# Substitutions in a minibinder against bacterial TsaE

The binder covered a surface of TsaE, a tRNA threonylcarbamoyladenosine biosynthesis protein, formed mainly by an N-terminal strand, the helix after it and part of the C-terminal strand.

Target sequence: MYYTVDMVTDSEEQTIEFAAQYARTLKKGDVVLLGGEMGAGKTVFVKGVAKAFGIEDEIVSPTYAYMNDYQGKLYHYDCYRLQNGGQAEALGLTDYFYADGVCLIEWAENIESVLPPHCKKVTIRKTEENRREITVE

Starting binder, 66 residues: MDEYEKIFEEAKKMNADDAWKTMNGVFVAMLEFNNEYGDDEEADELFKIMFDAFRQLQEIYQAKKQ

Predicted starting complex, target first:
């Protein structure tokens, strides 16, 4: 659709609940780009998606490992330390974009050149201590 | 009868948490509708109605947080 719509959350619990419900709209192979500044709530959002997928593992951002694979259902990326898409490709990280799981990618702008077409995007902005505005595109 | 008018009246009586859940439910329904019918021009009118309902619920919720 042509609308950019902002959802509001006023707690981590609401962000997790929204993310879990949003996850129900995802299909195998979807790639979701997570935008937002450090501390905005991107990893909290991933916890909600993981909950919807029945993933009981503890969700932590894979800043140094670049990607965590949760049973082939969810591939959680953190590209903060990647220099460019070429590095991601050389490390074999781009192969998971074409697998049957869902990819959630933090800091995807660092690897923009290798992202597949038609990625979904969720951007989280902190507007107050407990308030987040979550834009879905 | 406008189905959304009953929802708005109920949301005004709800506590903030329940109003948020109602708003969240409509937002997710909008996403699901768009995923299924996003290429259908005839569905565009219904999407606008859902979007307007979402915006009204968001105003109701935010009034409770003031």
């Amino acid at each position: 659709m042509y609308y950019t719509v902002d959802m509001v959350t006023d707690s981590e619990e609401q962000t997790i609940e929204f993310a879990a419900q949003y996850a129900r709209t995802l299909k195998k192979g979807d790639v979701v780009l997570l935008g937002g500044e450090m501390g905005a709530g991107k990893t909290v959002f991933v916890k909600g998606v993981a909950k919807a997928f029945g993933i009981e593992d503890e969700i932590v951002s894979p800043t140094y490992a670049y990607m965590n694979d949760y049973q082939g259902k969810l591939y959680h990326y953190d590209c903060y330390r990647l220099q460019n898409g070429g590095q991601a490709e050389a490390l074999g990280l781009t192969d998971y974009f074409y697998a049957d799981g869902v990819c959630l990618i933090e800091w995807a702008e660092n690897i923009e050149s290798v992202l597949p077409p038609h990625c979904k995007k969720v951007t989280i902005r902190k507007t107050e201590e407990n308030r987040r505005e979550i834009t879905v595109e | 009868m406008d189905e959304y008018e009953k929802i708005f009246e109920e949301a005004k009586k709800m506590n903030a948490d329940d109003a948020w859940k109602t708003m969240n439910g409509v937002f997710v329904a909008m996403l699901e509708f768009n995923n299924e019918y996003g290429d259908d021009e005839e569905a565009d009118e219904l999407f606008k109605i859902m979007f307007d309902a979402f915006r009204q619920l968001q105003e109701i919720y935010q009034a409770k947080k003031q």

Binder helix 2 lay across the target's first strand and helix, while helix 3 followed the strand. Every structure here was predicted, and every binding outcome was computed from those structures rather than measured. Each step was made on the incumbent, the best design so far. Residues belong to the binder unless marked as the target's.

## Step 1: F47A/K48R

With F47A/K48R, predicted binding ranked alongside the start. Alanine gave up F47's packing on target M1 and Y3, and R48 only grazed target Y3, as lysine had. The ring seemed dispensable, and the start remained the incumbent.

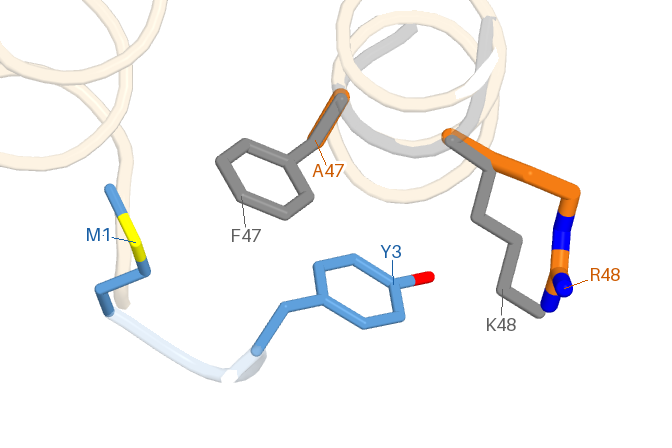
F47A/K48R near target M1 and Y3, with old side chains gray, new ones orange and target residues blue. In every panel, a dashed line is a polar contact in that particular model; the description keeps to bonds found in a majority of the models.

## Step 2: V28T/G38F

When the binder carried V28T/G38F, its computed affinity held steady. Threonine, similar in shape to valine, still rested on target Q21. In the loop, F38 packed against target M1, which glycine had hardly reached, but the pair was not kept.

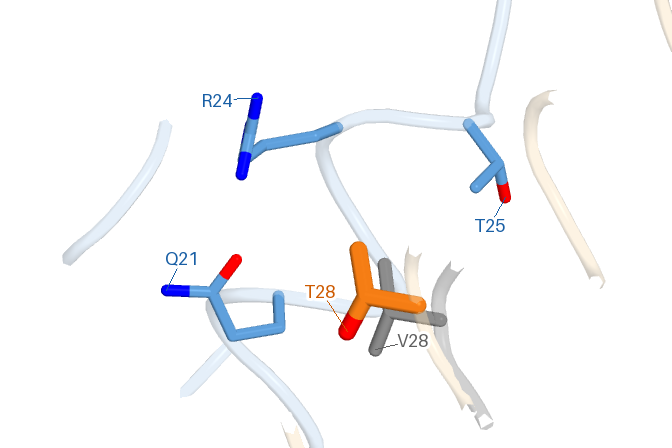
V28T beside target Q21, R24 and T25.

## Step 3: V28S/K48R

For V28S/K48R, the affinity prediction came back flat. The smaller serine only brushed target Q21, and R48 had no lasting contact. Elsewhere, L31 left target V136 while Q58 gained packing and a backbone hydrogen bond at target V8, possibly offsetting the losses.

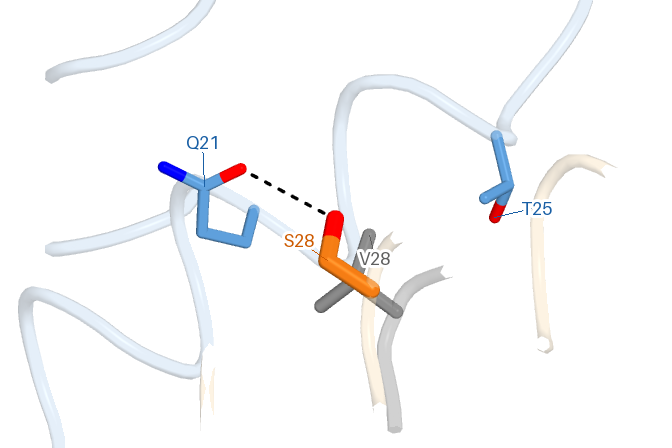
V28S with target Q21 and T25.

## Step 4: F27Y/N35Q

Swapping in F27Y/N35Q left an equally good predicted binder. Tyrosine covered the same target V5, M7, F18 and V136 as phenylalanine. Glutamine preserved the hydrogen bond to target T25's backbone and added packing there, so both substitutions were conservative.

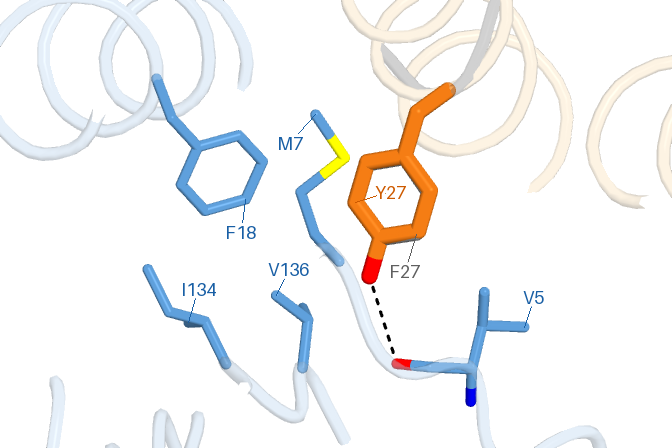
F27Y among target V5, M7, F18, I134 and V136.

## Step 5: E32R/K48E

With the charge reversals E32R/K48E, modelled binding was level with the incumbent's. E32 had packed on target T25, whereas arginine merely skimmed target R24 and T25. E48 made no steady contact, and N24 lost target F18. Neither charge appeared critical.

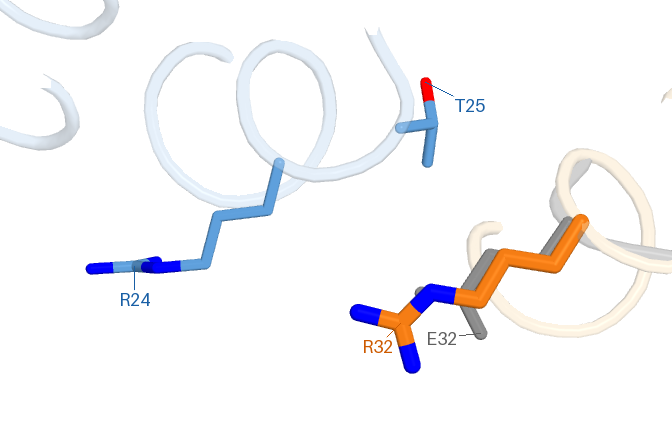
E32R next to target R24 and T25.

## Step 6: L31I/Q62E

Once the binder carried L31I/Q62E, its predicted affinity rose. On helix 2, isoleucine kept target Y22 and V136 and added target T25. On helix 3, glutamate turned a glancing contact with positively charged target R131 into a salt bridge. W20 lost target T9, and Q58 its bond to target D6's backbone. Either substitution could have supplied the gain, and both entered the incumbent.

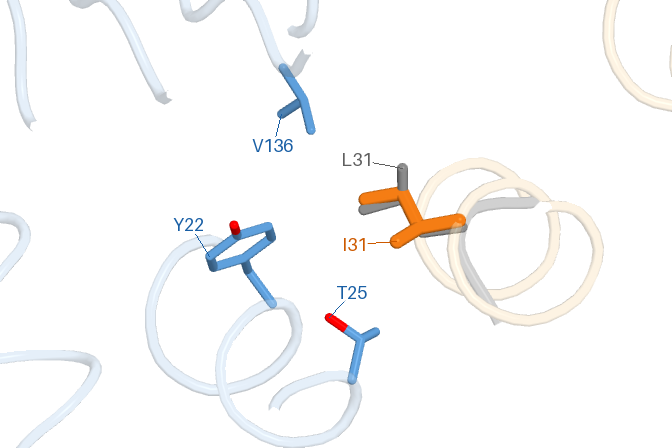
L31I against target Y22, T25 and V136.

## Step 7: D44E/K48L

The computed affinity for D44E/K48L was essentially unchanged. Position 44 traded a faint contact with target M1 for one with target Y3. Leucine packed on target Y3, as K48 did in this incumbent, presumably replacing lysine's hydrocarbon stem.

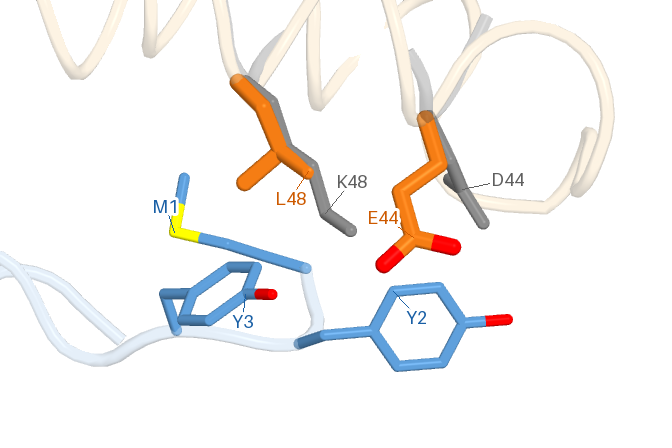
D44E/K48L near target M1, Y2 and Y3.

## Step 8: W20L/I31L

Swapping in W20L/I31L left a far weaker predicted binder. W20, on helix 2, had packed on target M7, Q14, E17 and F18 and hydrogen-bonded to target Q14 and the backbone of target V8. Leucine, smaller and without a polar side-chain group, retained only packing on target M7 and Q14. The reversion at 31 dropped target T25, and N24 lost target M7. Losing tryptophan plausibly dominated, though the pair did not isolate it.

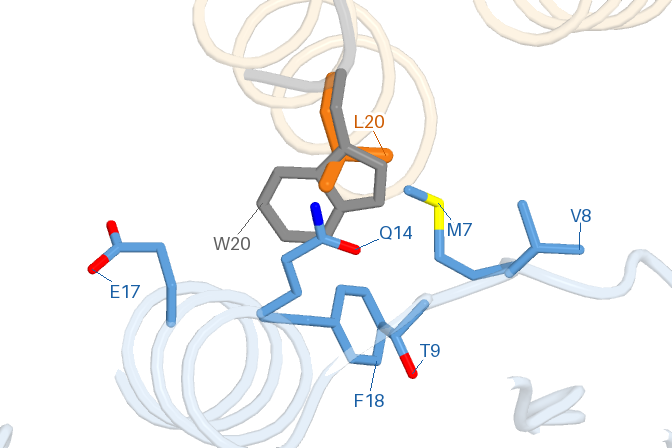
W20L with target M7, V8, Q14, E17 and F18.

## Step 9: F27A/V28I

With F27A/V28I, the binder ranked above the incumbent in predicted binding. Alanine surrendered F27's packing on target V5, D6, M7, F18 and V136, but I28 extended beyond target Q21 to target F18 and Y22. I31 gained target V5 and F18, and N34 hydrogen-bonded to target Y3's backbone, although helix 3 lost some strand packing. Removing the ring may have let the branched side chains settle against the target's aromatics. Both substitutions were carried forward.

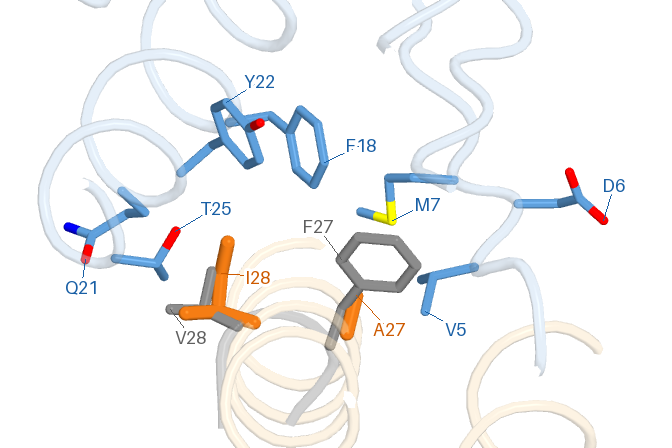
F27A/V28I facing target V5, M7, F18, Q21 and Y22.

## Step 10: W20F/E32H

When the binder carried W20F/E32H, its modelled affinity fell. Phenylalanine packed on target M7, T9 and Q14 but lost target E17 and F18 and, lacking the indole NH, tryptophan's hydrogen bonds. H32 loosened from target T25. A new salt bridge from E36 to target K27 and a hydrogen bond from Y61 to target Q14 apparently could not compensate.

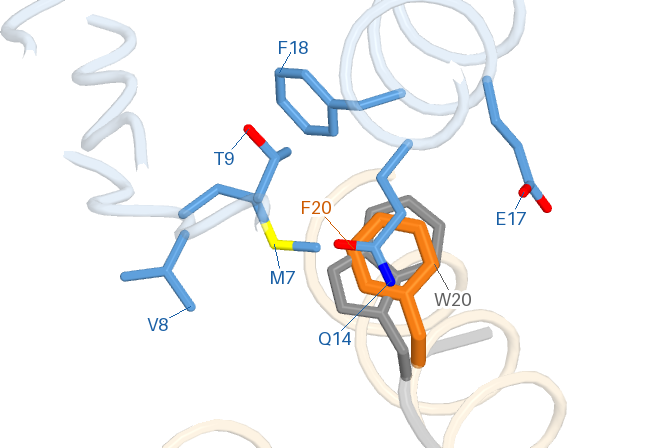
W20F beside target M7, V8, T9, Q14, E17 and F18.

## Step 11: W20K/G38W

For W20K/G38W, the affinity prediction dropped sharply. The variant could not be placed reliably on the target, so its contacts were unknown. A flexible, charged lysine probably suited tryptophan's partly hydrophobic site poorly, but replacing the loop glycine with a bulky ring could also have hurt.

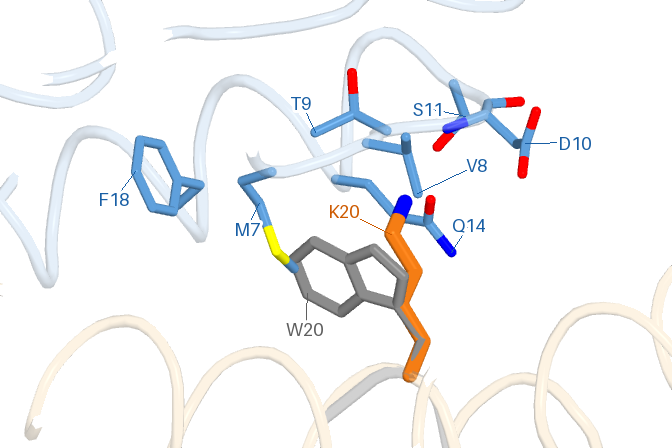
W20K, laid onto the earlier design's pose, near target M7, V8, Q14 and F18.

## Step 12: D44N/F47Y

Swapping in D44N/F47Y left predicted binding about the same. Tyrosine stayed on target Y3 and added a hydrogen bond to target T4's backbone. Position 44 lost its packing on target M1, and D39 left target Y2. The incumbent stood.

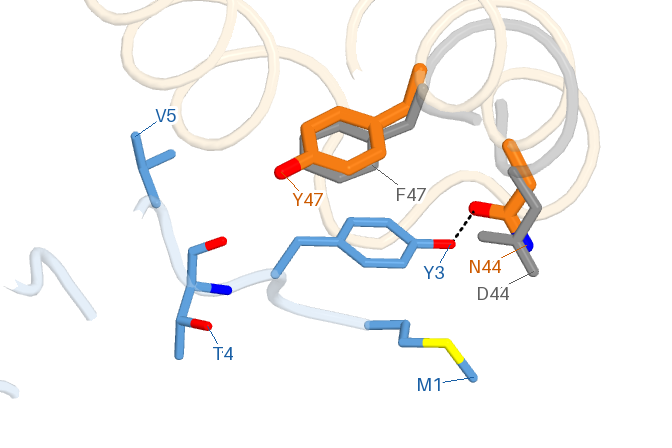
D44N/F47Y alongside target M1, Y3, T4 and V5.

## Step 13: N34Y/Y61N

With N34Y/Y61N, computed binding ranked below the incumbent's. N34 had hydrogen-bonded to target Y3's backbone and Y61 to target D10, and neither replacement held a contact. Tyrosine may have been too bulky at 34, or asparagine too short at 61. Renewed strand contacts from F51, F54 and Q58 did not rescue the pair.

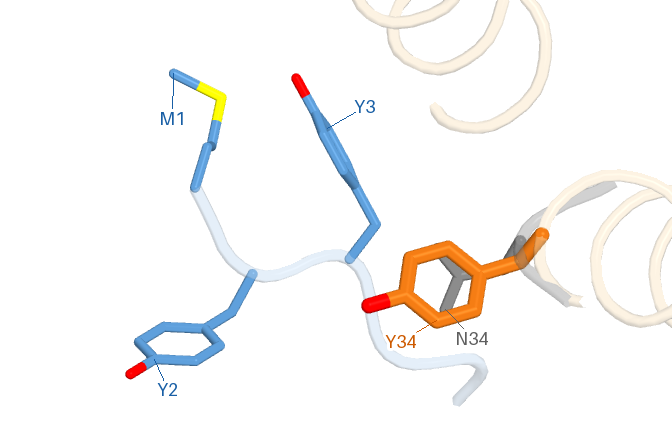
N34Y near target M1, Y2 and Y3.

## Step 14: F8V/F54H

Once the binder carried F8V/F54H, its expected affinity rose. On helix 3, F54's packing on target D6 and M7 gave way to a histidine hydrogen bond with target D6's backbone, suggesting that a polar ring suited this strand. Q58 and Y61 gained packing on target V8, and N34 on target Y3, while W20 lost target F18 and D39 lost target Y2. Position 8, on helix 1, had no steady contact either way but might have acted indirectly. Both substitutions were kept.

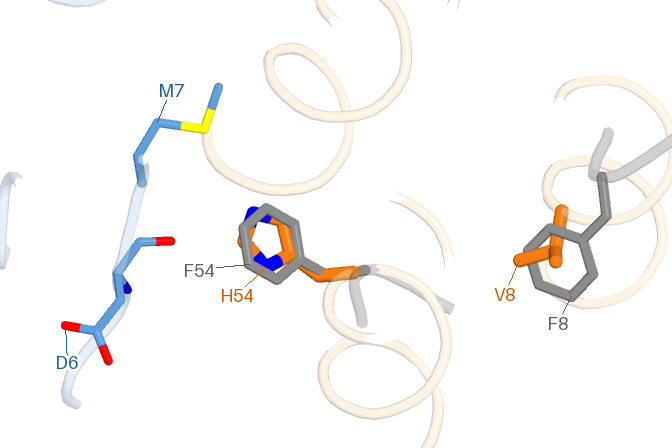
F8V/F54H, shown with target D6 and M7.

## Step 15: D44T/F47I

The affinity prediction for D44T/F47I was flat. Threonine packed on target M1 as aspartate had. Isoleucine leaned on target Y3, whereas F47 had only grazed target T4 and V5. This stretch of helix 3 again looked tolerant.

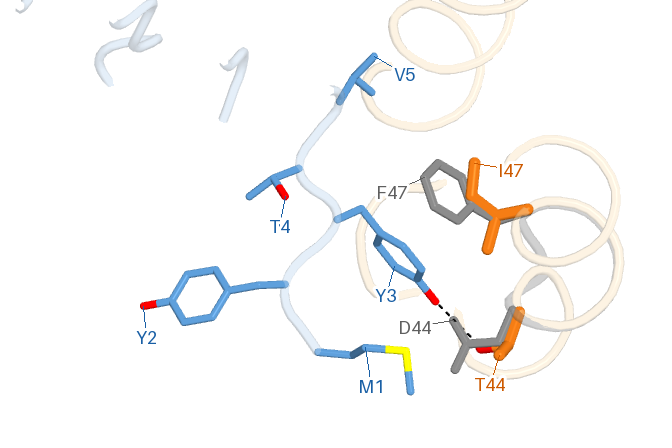
D44T/F47I along target M1 through V5.

## Step 16: N24L/Q58E

Swapping in N24L/Q58E gave a comparable predicted binder. Leucine retained target F18 but exchanged target M7 for target E17 and Q21, shifting its contacts toward the helix. E58 loosened from target V8, and N34 lost its packing on target Y3.

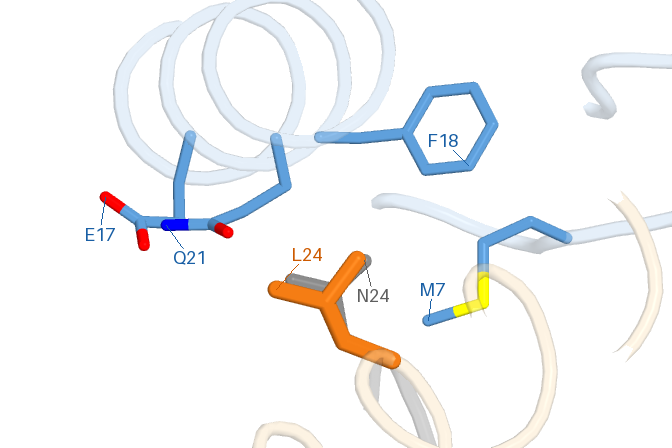
N24L among target M7, E17, F18 and Q21.

## Step 17: N24S/E41P

With N24S/E41P, modelled binding ranked alongside the incumbent's. Serine replaced packing on target M7 and F18 with a hydrogen bond to target Q21. W20 regained target F18 as I31 lost it, perhaps an even trade. Position 41 stayed off the interface.

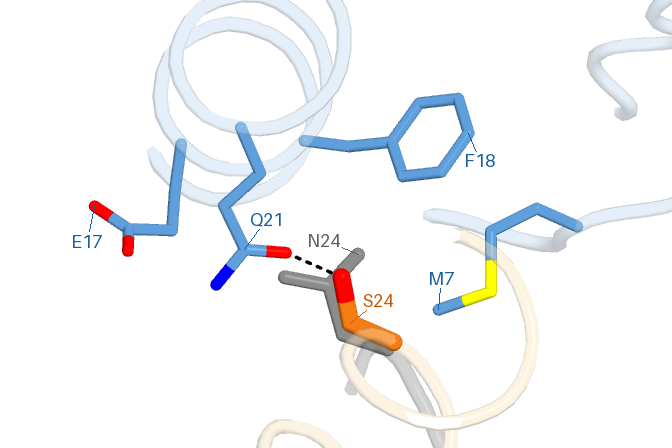
N24S with target M7, E17, F18 and Q21.

## Step 18: D40I/E62K

When the binder carried D40I/E62K, its predicted affinity held steady. In the loop, I40 scarcely reached target M1. K62 lost the salt bridge to target R131 but formed one with target E133 and packed on target V8, while K65 no longer sat near the like charge of target R131. Having both charges nearby on the target probably made the reversal tolerable. The pair was not kept.

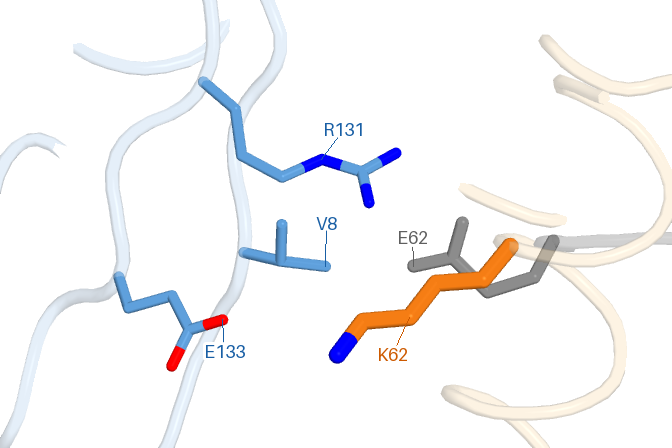
E62K near target V8, R131 and E133.

## The resulting design and what TsaE wants

The best design came from step 14. It carried F8V/F27A/V28I/L31I/F54H/Q62E, had a confidently modelled interface and ranked far above the start in predicted binding.

Final sequence: MDEYEKIVEEAKKMNADDAWKTMNGVAIAMIEFNNEYGDDEEADELFKIMFDAHRQLQEIYEAKKQ

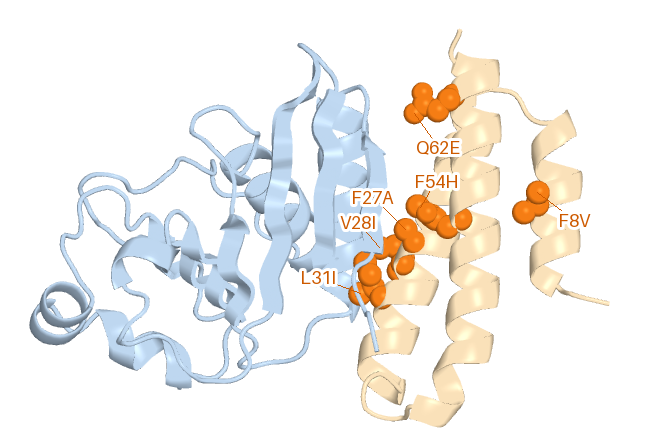
The final complex, with the target pale blue, the binder pale orange and side chains that differ from the start as orange spheres.

The predictions favored tryptophan at 20, combining broad packing on target M7, Q14 and E17 with hydrogen bonds to target Q14 and the backbone of target V8. Every variant replacing it fared worse, although each carried another substitution. Further along helix 2, they favored a small residue at 27 together with isoleucines at 28 and 31, covering target F18 and Y22.

Along the target strand and the following loop, the preferred side chains made hydrogen bonds: N34 and H54 to the backbone of target Y3 and D6, and Y61 to target D10. Either charge at 62 found a partner, while the substitutions tried at 24, 44, 47 and 48 made little difference. The predictions argued against replacing W20, removing N34 and Y61 together, or counting on extra packing at the target's N-terminal tip to strengthen binding.